Fitting a nanobody to a DUF1273 family protein

This site mixes hydrophobic side chains with charges and exposed backbone, spread over helix, strand and loop. A binder has to cover the greasy parts while compensating each polar group it takes away from water. The target is a DUF1273 family protein from Actinomycetes, possibly one domain of it, and the binder is a 113-residue nanobody. All structures and binding effects here come from computation, not experiment.

Target: MEHVPPWGRVACTGHRPQHLPTGSQQWLFGEFIRIAVRLREEYGTTIALSGGAAGADLLWAEAAQEAGLTTWLYLPCPDLDARWTRPWRNRLAAAVDGAGRVVMLGTRYCVQLLHERNARLVADSEAVVAAHDPCHRSGGSLSTMRRAWDQHRPILRVDVRNRRTTFVTRRP

Starting nanobody: DVQLVESGGGLVQPGGSLRLSCAASESISRINLLAWYRQGPGEQRELVAVIASDGSTNYADSVKGRFTISRDNAKNMVYLLMSNLRPEDTAVYYCNRINTEPWGQGTQVTVSS

Here is the predicted structure of the unmutated complex.
Amino acid sequence: MEHVPPWGRVACTGHRPQHLPTGSQQWLFGEFIRIAVRLREEYGTTIALSGGAAGADLLWAEAAQEAGLTTWLYLPCPDLDARWTRPWRNRLAAAVDGAGRVVMLGTRYCVQLLHERNARLVADSEAVVAAHDPCHRSGGSLSTMRRAWDQHRPILRVDVRNRRTTFVTRRP
Amino acid sequence: DVQLVESGGGLVQPGGSLRLSCAASESISRINLLAWYRQGPGEQRELVAVIASDGSTNYADSVKGRFTISRDNAKNMVYLLMSNLRPEDTAVYYCNRINTEPWGQGTQVTVSS
């Protein structure tokens, strides 16, 4: 029997709500639950890491909690949600209350803290789930995917446009 | 709903110290982020310090090195130790969960000779 090394900690990167295809969030949530359960059962995953951003990050945190994983939130600052809609602000608050750990990088918004948050997500994880639209060729999620690639983290690709997951593991 | 009640404010001279207390009506051991805010006369409420459940802390630049936030989960208390106080630290200080309503009445800190 071939053993895959355990991926105890798995982070997410992905799009903000405005860059997710219309109607895809419900599908993505269900897909994240399926992935989180498989990671728990087959890859030894116990902890899901999330950057707490509206969209994919929070969907991942919510799905991971549903799947029985402990969540760790990496927040750049306490007021990251200042310009969000009320439903997304409420979802962040609930994710914070449900997390096993919260890492707060700073006290005021600045772009450097977003970069530091993304770097910490990759550094603290063994694998990354990337929820992206292949046609969207720029943004923070691509930068985080590149960090993961450069640090030899396996990337599980969730194509939100075509609704397809490539469960790709890289050799240890 | 967790009720958070601030106390320990007062009049203090510049350079002095003061310790604020925040008593919770229920267990805080499951509350990940607790914070002190302050609101000066005619100003917006601002975050001063935050403490996570794992004990990690962050501070606003204006108070870094002078203020210390701590929590005692066994006693359901959050504290703010303020040292080397300045007139610009004069404000009503509030204890709360991050970005959560409602706010308590706060405790007044006045730094003046």

Numbering is sequential along each chain, not by an antibody scheme. At the start, the binder's CDR1 residue L33 rests against the target's V96, V102 and M104, and its framework residue L47 against the target's P78 and T107. Each round mutates the baseline, the best design so far.

Round 1 makes T100R in CDR3, where the threonine has no lasting contact with the target. With this mutation, the predicted association improves greatly. The arginine lies against the target's helical A93 and forms a salt bridge with its D97, probably because it has the reach and charge that threonine lacks. T100R joins the baseline.

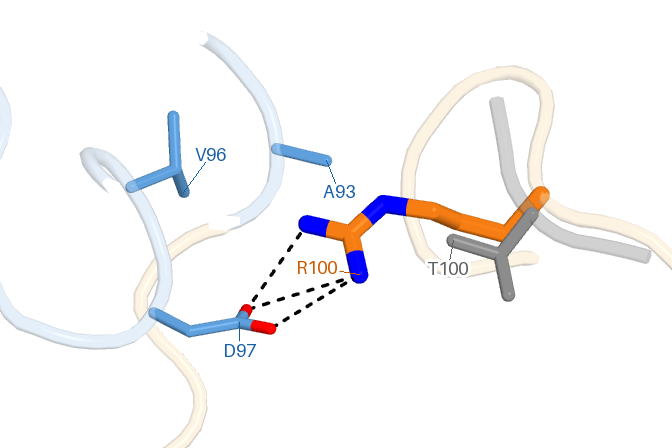
T100R near the target's A93, V96 and D97, with the old side chain gray, the new one orange and target residues blue. Each close-up shows one of several predicted models, with close polar atoms joined by dashes; only those that persist from model to model count as bonds in the text.

Round 2 combines N32S in CDR1, N58F in CDR2 and R100Y in CDR3. N32 hydrogen-bonds to the target backbone at V96 and A99 and leans on V102. N58 bonds to the backbone of the target's M104 and touches G106, while R100 holds its A93 and D97. Placed in the baseline, the set shifts predicted binding very unfavorably. No reliable pose emerges, so the cause is uncertain, though three polar anchors are altered at once.

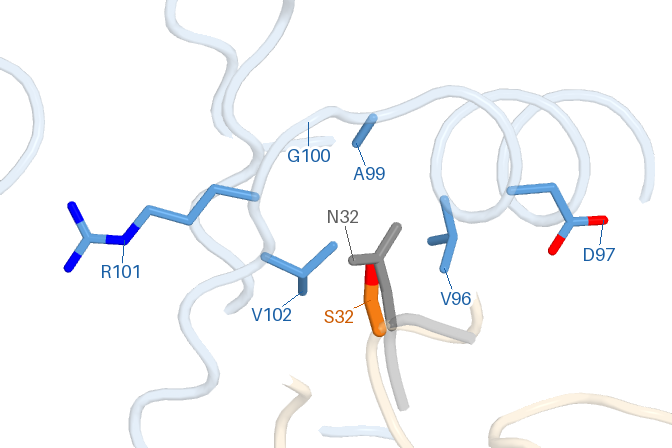
N32S laid onto the earlier design's pose, near the target's V96, A99 and V102.

Round 3 pairs N32S, at that same backbone-binding asparagine, with I98V in CDR3, where isoleucine rests on the target's P78. Incorporating them is expected to reduce affinity sharply. Serine keeps the bond to the target's V96 but not to A99. Valine still meets P78, and the binder's N99 gains a bond to that proline's backbone. Serine's shorter reach is a plausible culprit, though it is not isolated.

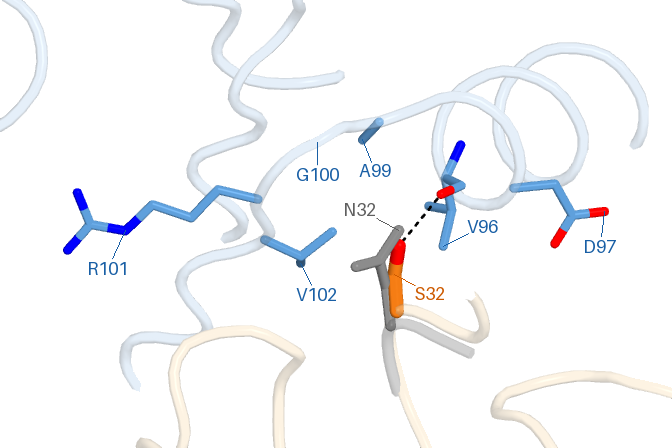
N32S beside the target's V96, A99 and V102.

Round 4 tries N32V alone, replacing the amide that links the target's V96 and A99. It makes predicted binding much weaker, and the complex cannot be placed with confidence. A valine side chain cannot hydrogen-bond, which suggests that this position needs more than bulk.

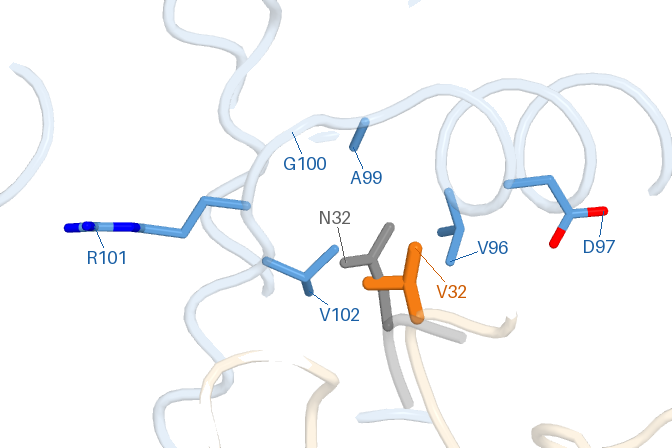
N32V with the target's V96, A99 and V102.

Round 5 makes R97F in CDR3, where the binder's arginine pairs with the target's D97. With phenylalanine, the modelled association deteriorates badly. The ring finds no stable contact, so a salt bridge is apparently given up for nothing, even with R100 available to the same aspartate.

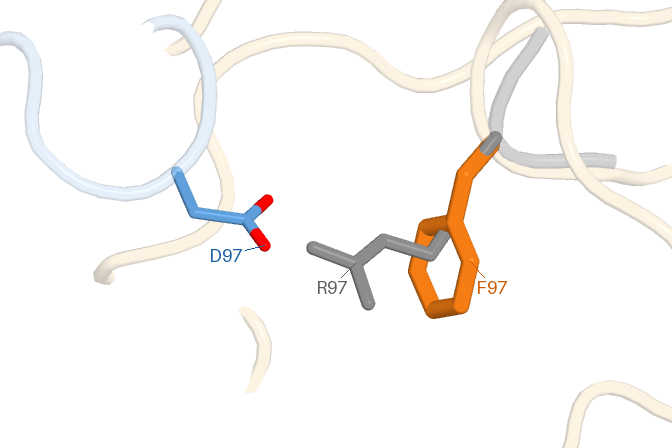
R97F and the target's D97.

Round 6 brings N32Q and N58H, changing the asparagines that bond to the target backbone at V96 and A99, and at M104, respectively. In the baseline, they shift predicted binding unfavorably. Histidine keeps the M104 bond and touches the target's M104, L105 and T107. Glutamine bonds to A99 but only rests against V96 and V102. The longer amide may fit the backbone less well, although either mutation could contribute.

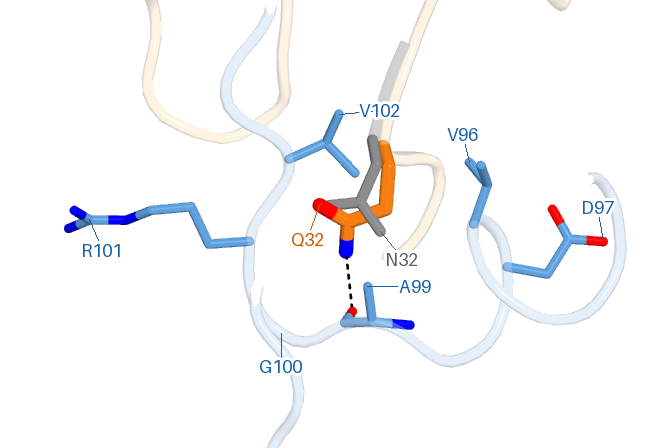
N32Q beside the target's V96, A99 and V102.

Round 7 makes D54N in CDR2, where aspartate forms a salt bridge with R101 on a target strand. Incorporating it is predicted to cut affinity severely. Asparagine only grazes the target's R101 and V102, and an added contact between the binder's N32 and the target's V96 does not compensate. Since the shape hardly changes, the missing charge is the likely cause.

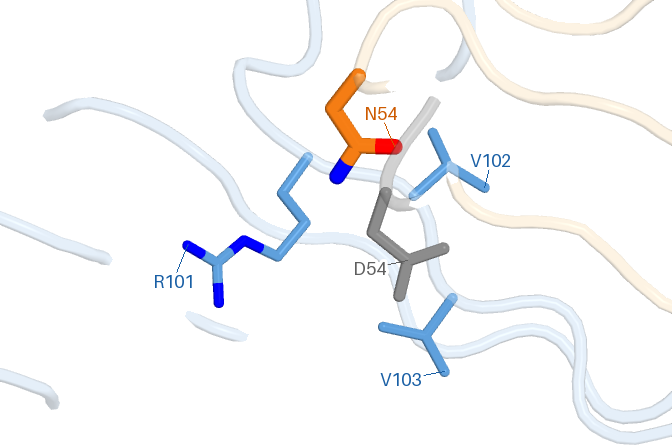
D54N next to the target's R101, V102 and V103.

Round 8 combines D54F and I98W, replacing the partners of the target's R101 and P78. Together they make computed binding far weaker. Phenylalanine merely lies against R101. Tryptophan spreads over the target's L75, P78, L80, L92 and V96 and bonds to the P78 backbone. The lost salt bridge may outweigh that coverage, but tryptophan is not tested separately.

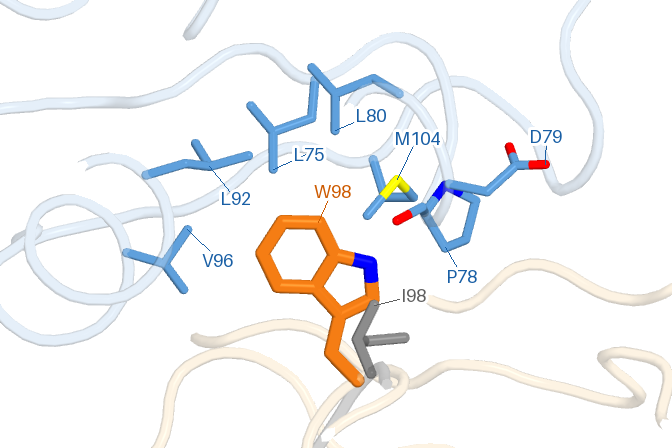
I98W among the target's L75, P78, L80, L92 and V96.

Round 9 introduces V50I in CDR2 with R97N and I98K. V50 just brushes the target's M104, R97 pairs with its D97, and I98 sits on its P78. With these mutations, the predicted association deteriorates steeply. The new isoleucine reaches P78 and M104, asparagine holds nothing, and lysine leaves P78 to bridge to D97. Moving the positive charge along by one position may be a poor substitute for the original arrangement.

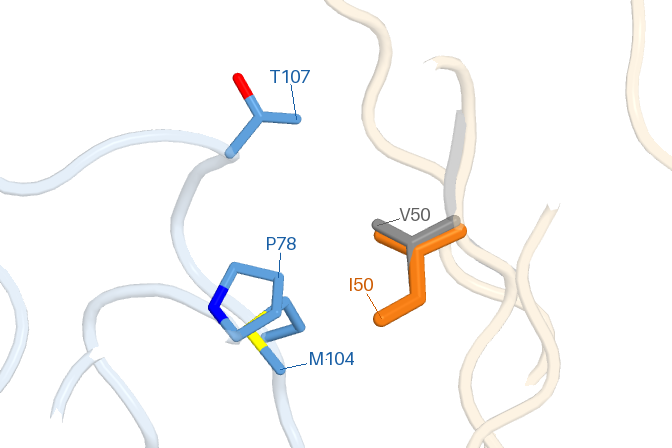
V50I near the target's P78, M104 and T107.

Round 10 tries Y59Q in CDR2 with R97H and N99Q in CDR3. Y59 skims the target's T107 and R97 bridges to its D97. N99, which bonded to the target's P78 backbone at the start, only grazes D79 in this baseline. The trio shifts modelled binding very unfavorably. Q59 remains marginal, Q99 meets the target's A93, and histidine has no steady partner. Losing the arginine is again the likeliest explanation.

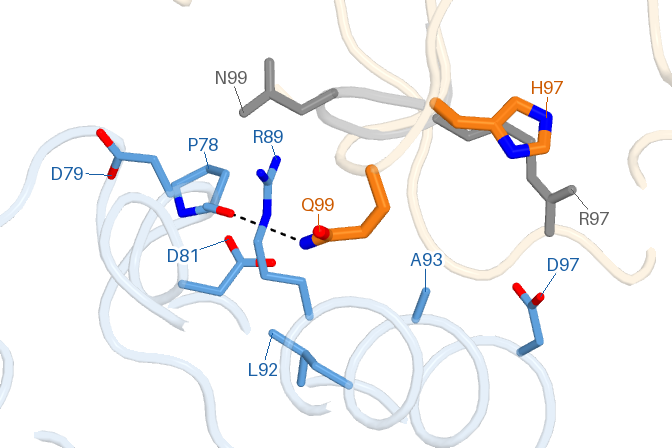
N99Q and R97H near the target's P78, D79, A93 and D97.

Round 11 pairs A52N in CDR2 with N99F, whose old side chains lightly touch the target's V102 and D79, respectively. Incorporating them is expected to boost affinity. Asparagine lies along the target's V103 and M104 and bonds to the M104 backbone. Phenylalanine settles among the target's L75, P78, L80, D81, L92, A93, V96 and M104, while the binder's V50 and I98 also close on M104. Burying a ring in this largely hydrophobic pocket should help, though the gain belongs to the pair. Both are carried forward.

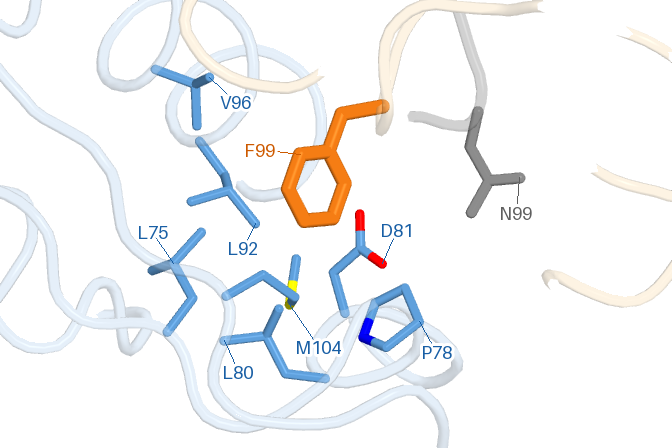
N99F among the target's L75, P78, L80, L92, V96 and M104, with the old binder laid onto the new pose.

Round 12 makes S53D and D54Y in CDR2. S53 rests against the target's R101 and V102 and hydrogen-bonds to the V102 backbone, while D54 pairs with R101. The mutations make predicted binding much weaker. D53 scarcely reaches the target's G100, and tyrosine contacts R101 without a salt bridge. The binder's N52 gains a bond to V102, but the shifted acid apparently cannot do the job of D54.

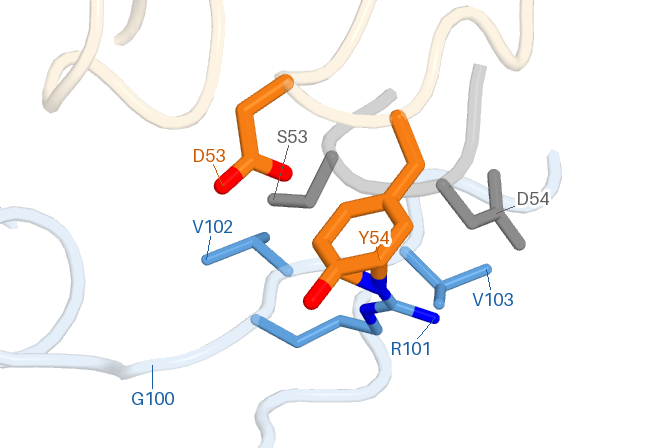
D54Y and S53D by the target's G100, R101 and V102.

Round 13 combines N52F and I98L. N52 contacts the target's V103 and bonds to its M104, and I98 covers its P78 and M104. With both mutations, the computed association deteriorates sharply, and no dependable pose is found. A ring might crowd the strand where the amide made a hydrogen bond, but there are no contacts to confirm this or clear the leucine.

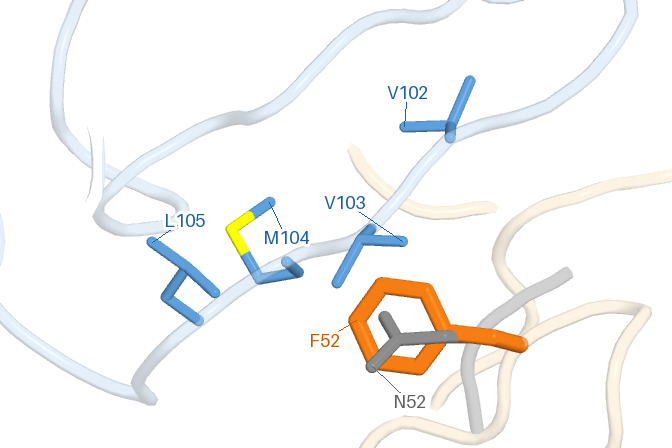
N52F laid onto the earlier design's pose, along the target's V102 to L105.

Round 14 makes F99S, removing the ring that sits among the target's L75, P78, L92 and their neighbors. Placed in the baseline, it shifts predicted binding very unfavorably. Serine keeps no steady contact, and the salt bridge from the binder's D54 to the target's R101 also disappears. This single mutation suggests that the ring both fills the pocket and steadies the wider interface.

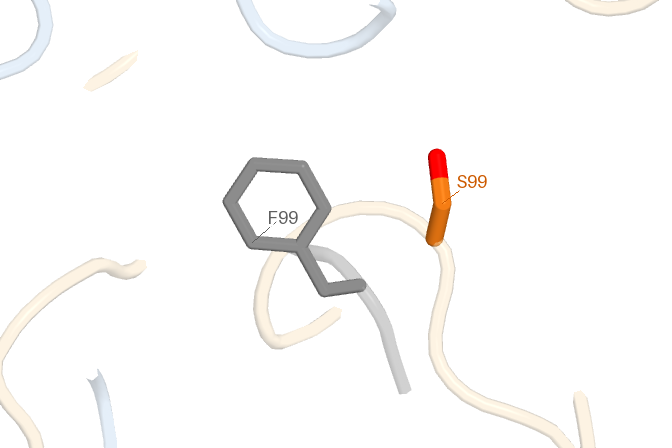
F99S, with the old binder laid onto the new pose and no target residue close enough to draw.

Round 15 introduces S56E and N58V in CDR2 with I98V. S56 has no regular partner, N58 bonds to the target's M104 backbone, and I98 touches its P78 and M104. Incorporating the three is predicted to boost affinity. Glutamate joins D54 in bridging to the target's R101. V58 trades the hydrogen bond for contact with the target's L105 and G106, V98 keeps P78, and N52 bonds to the V102 backbone. The added charge pair is a plausible contributor, but no mutation is isolated. All three are kept.

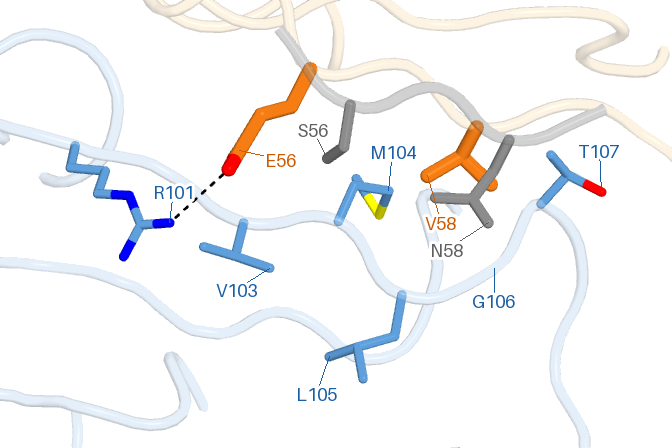
N58V and S56E near the target's R101, M104, L105 and G106.

The best design overall therefore carries A52N, S56E, N58V, I98V, N99F and T100R. Its interface is modelled confidently, and it is predicted to bind far better than the start.

Final nanobody: DVQLVESGGGLVQPGGSLRLSCAASESISRINLLAWYRQGPGEQRELVAVINSDGETVYADSVKGRFTISRDNAKNMVYLLMSNLRPEDTAVYYCNRVFREPWGQGTQVTVSS

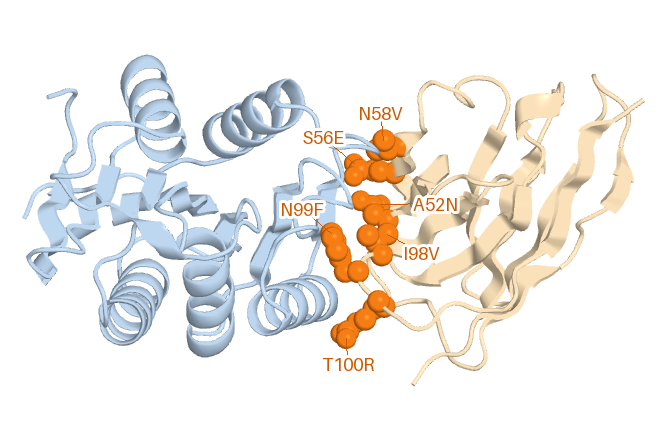
The final complex, with the target pale blue, the binder pale orange and side chains that differ from the start as orange spheres.

The predictions favor a hydrophobic center flanked by matched charges. Binder position 99 wants a large nonpolar side chain, here phenylalanine, for the target's pocket around L75, P78, L80, L92 and V96, supported by aliphatic residues at binder positions 33, 47, 50 and 98. The target's D97 calls for arginine at 100, and its R101 for aspartate at 54, with glutamate at 56 a possible reinforcement. Arginine at 97 is also worth keeping: every variant replacing it fares much worse, although its salt bridge is not among the final model's main contacts.

Against the exposed target backbone, the models favor asparagine at binder position 32 and, less certainly, at 52, while 58 can accept valine. They argue against neutralizing 54, shrinking 99, changing the length or polarity of 32, or trading an established salt bridge for an aromatic ring.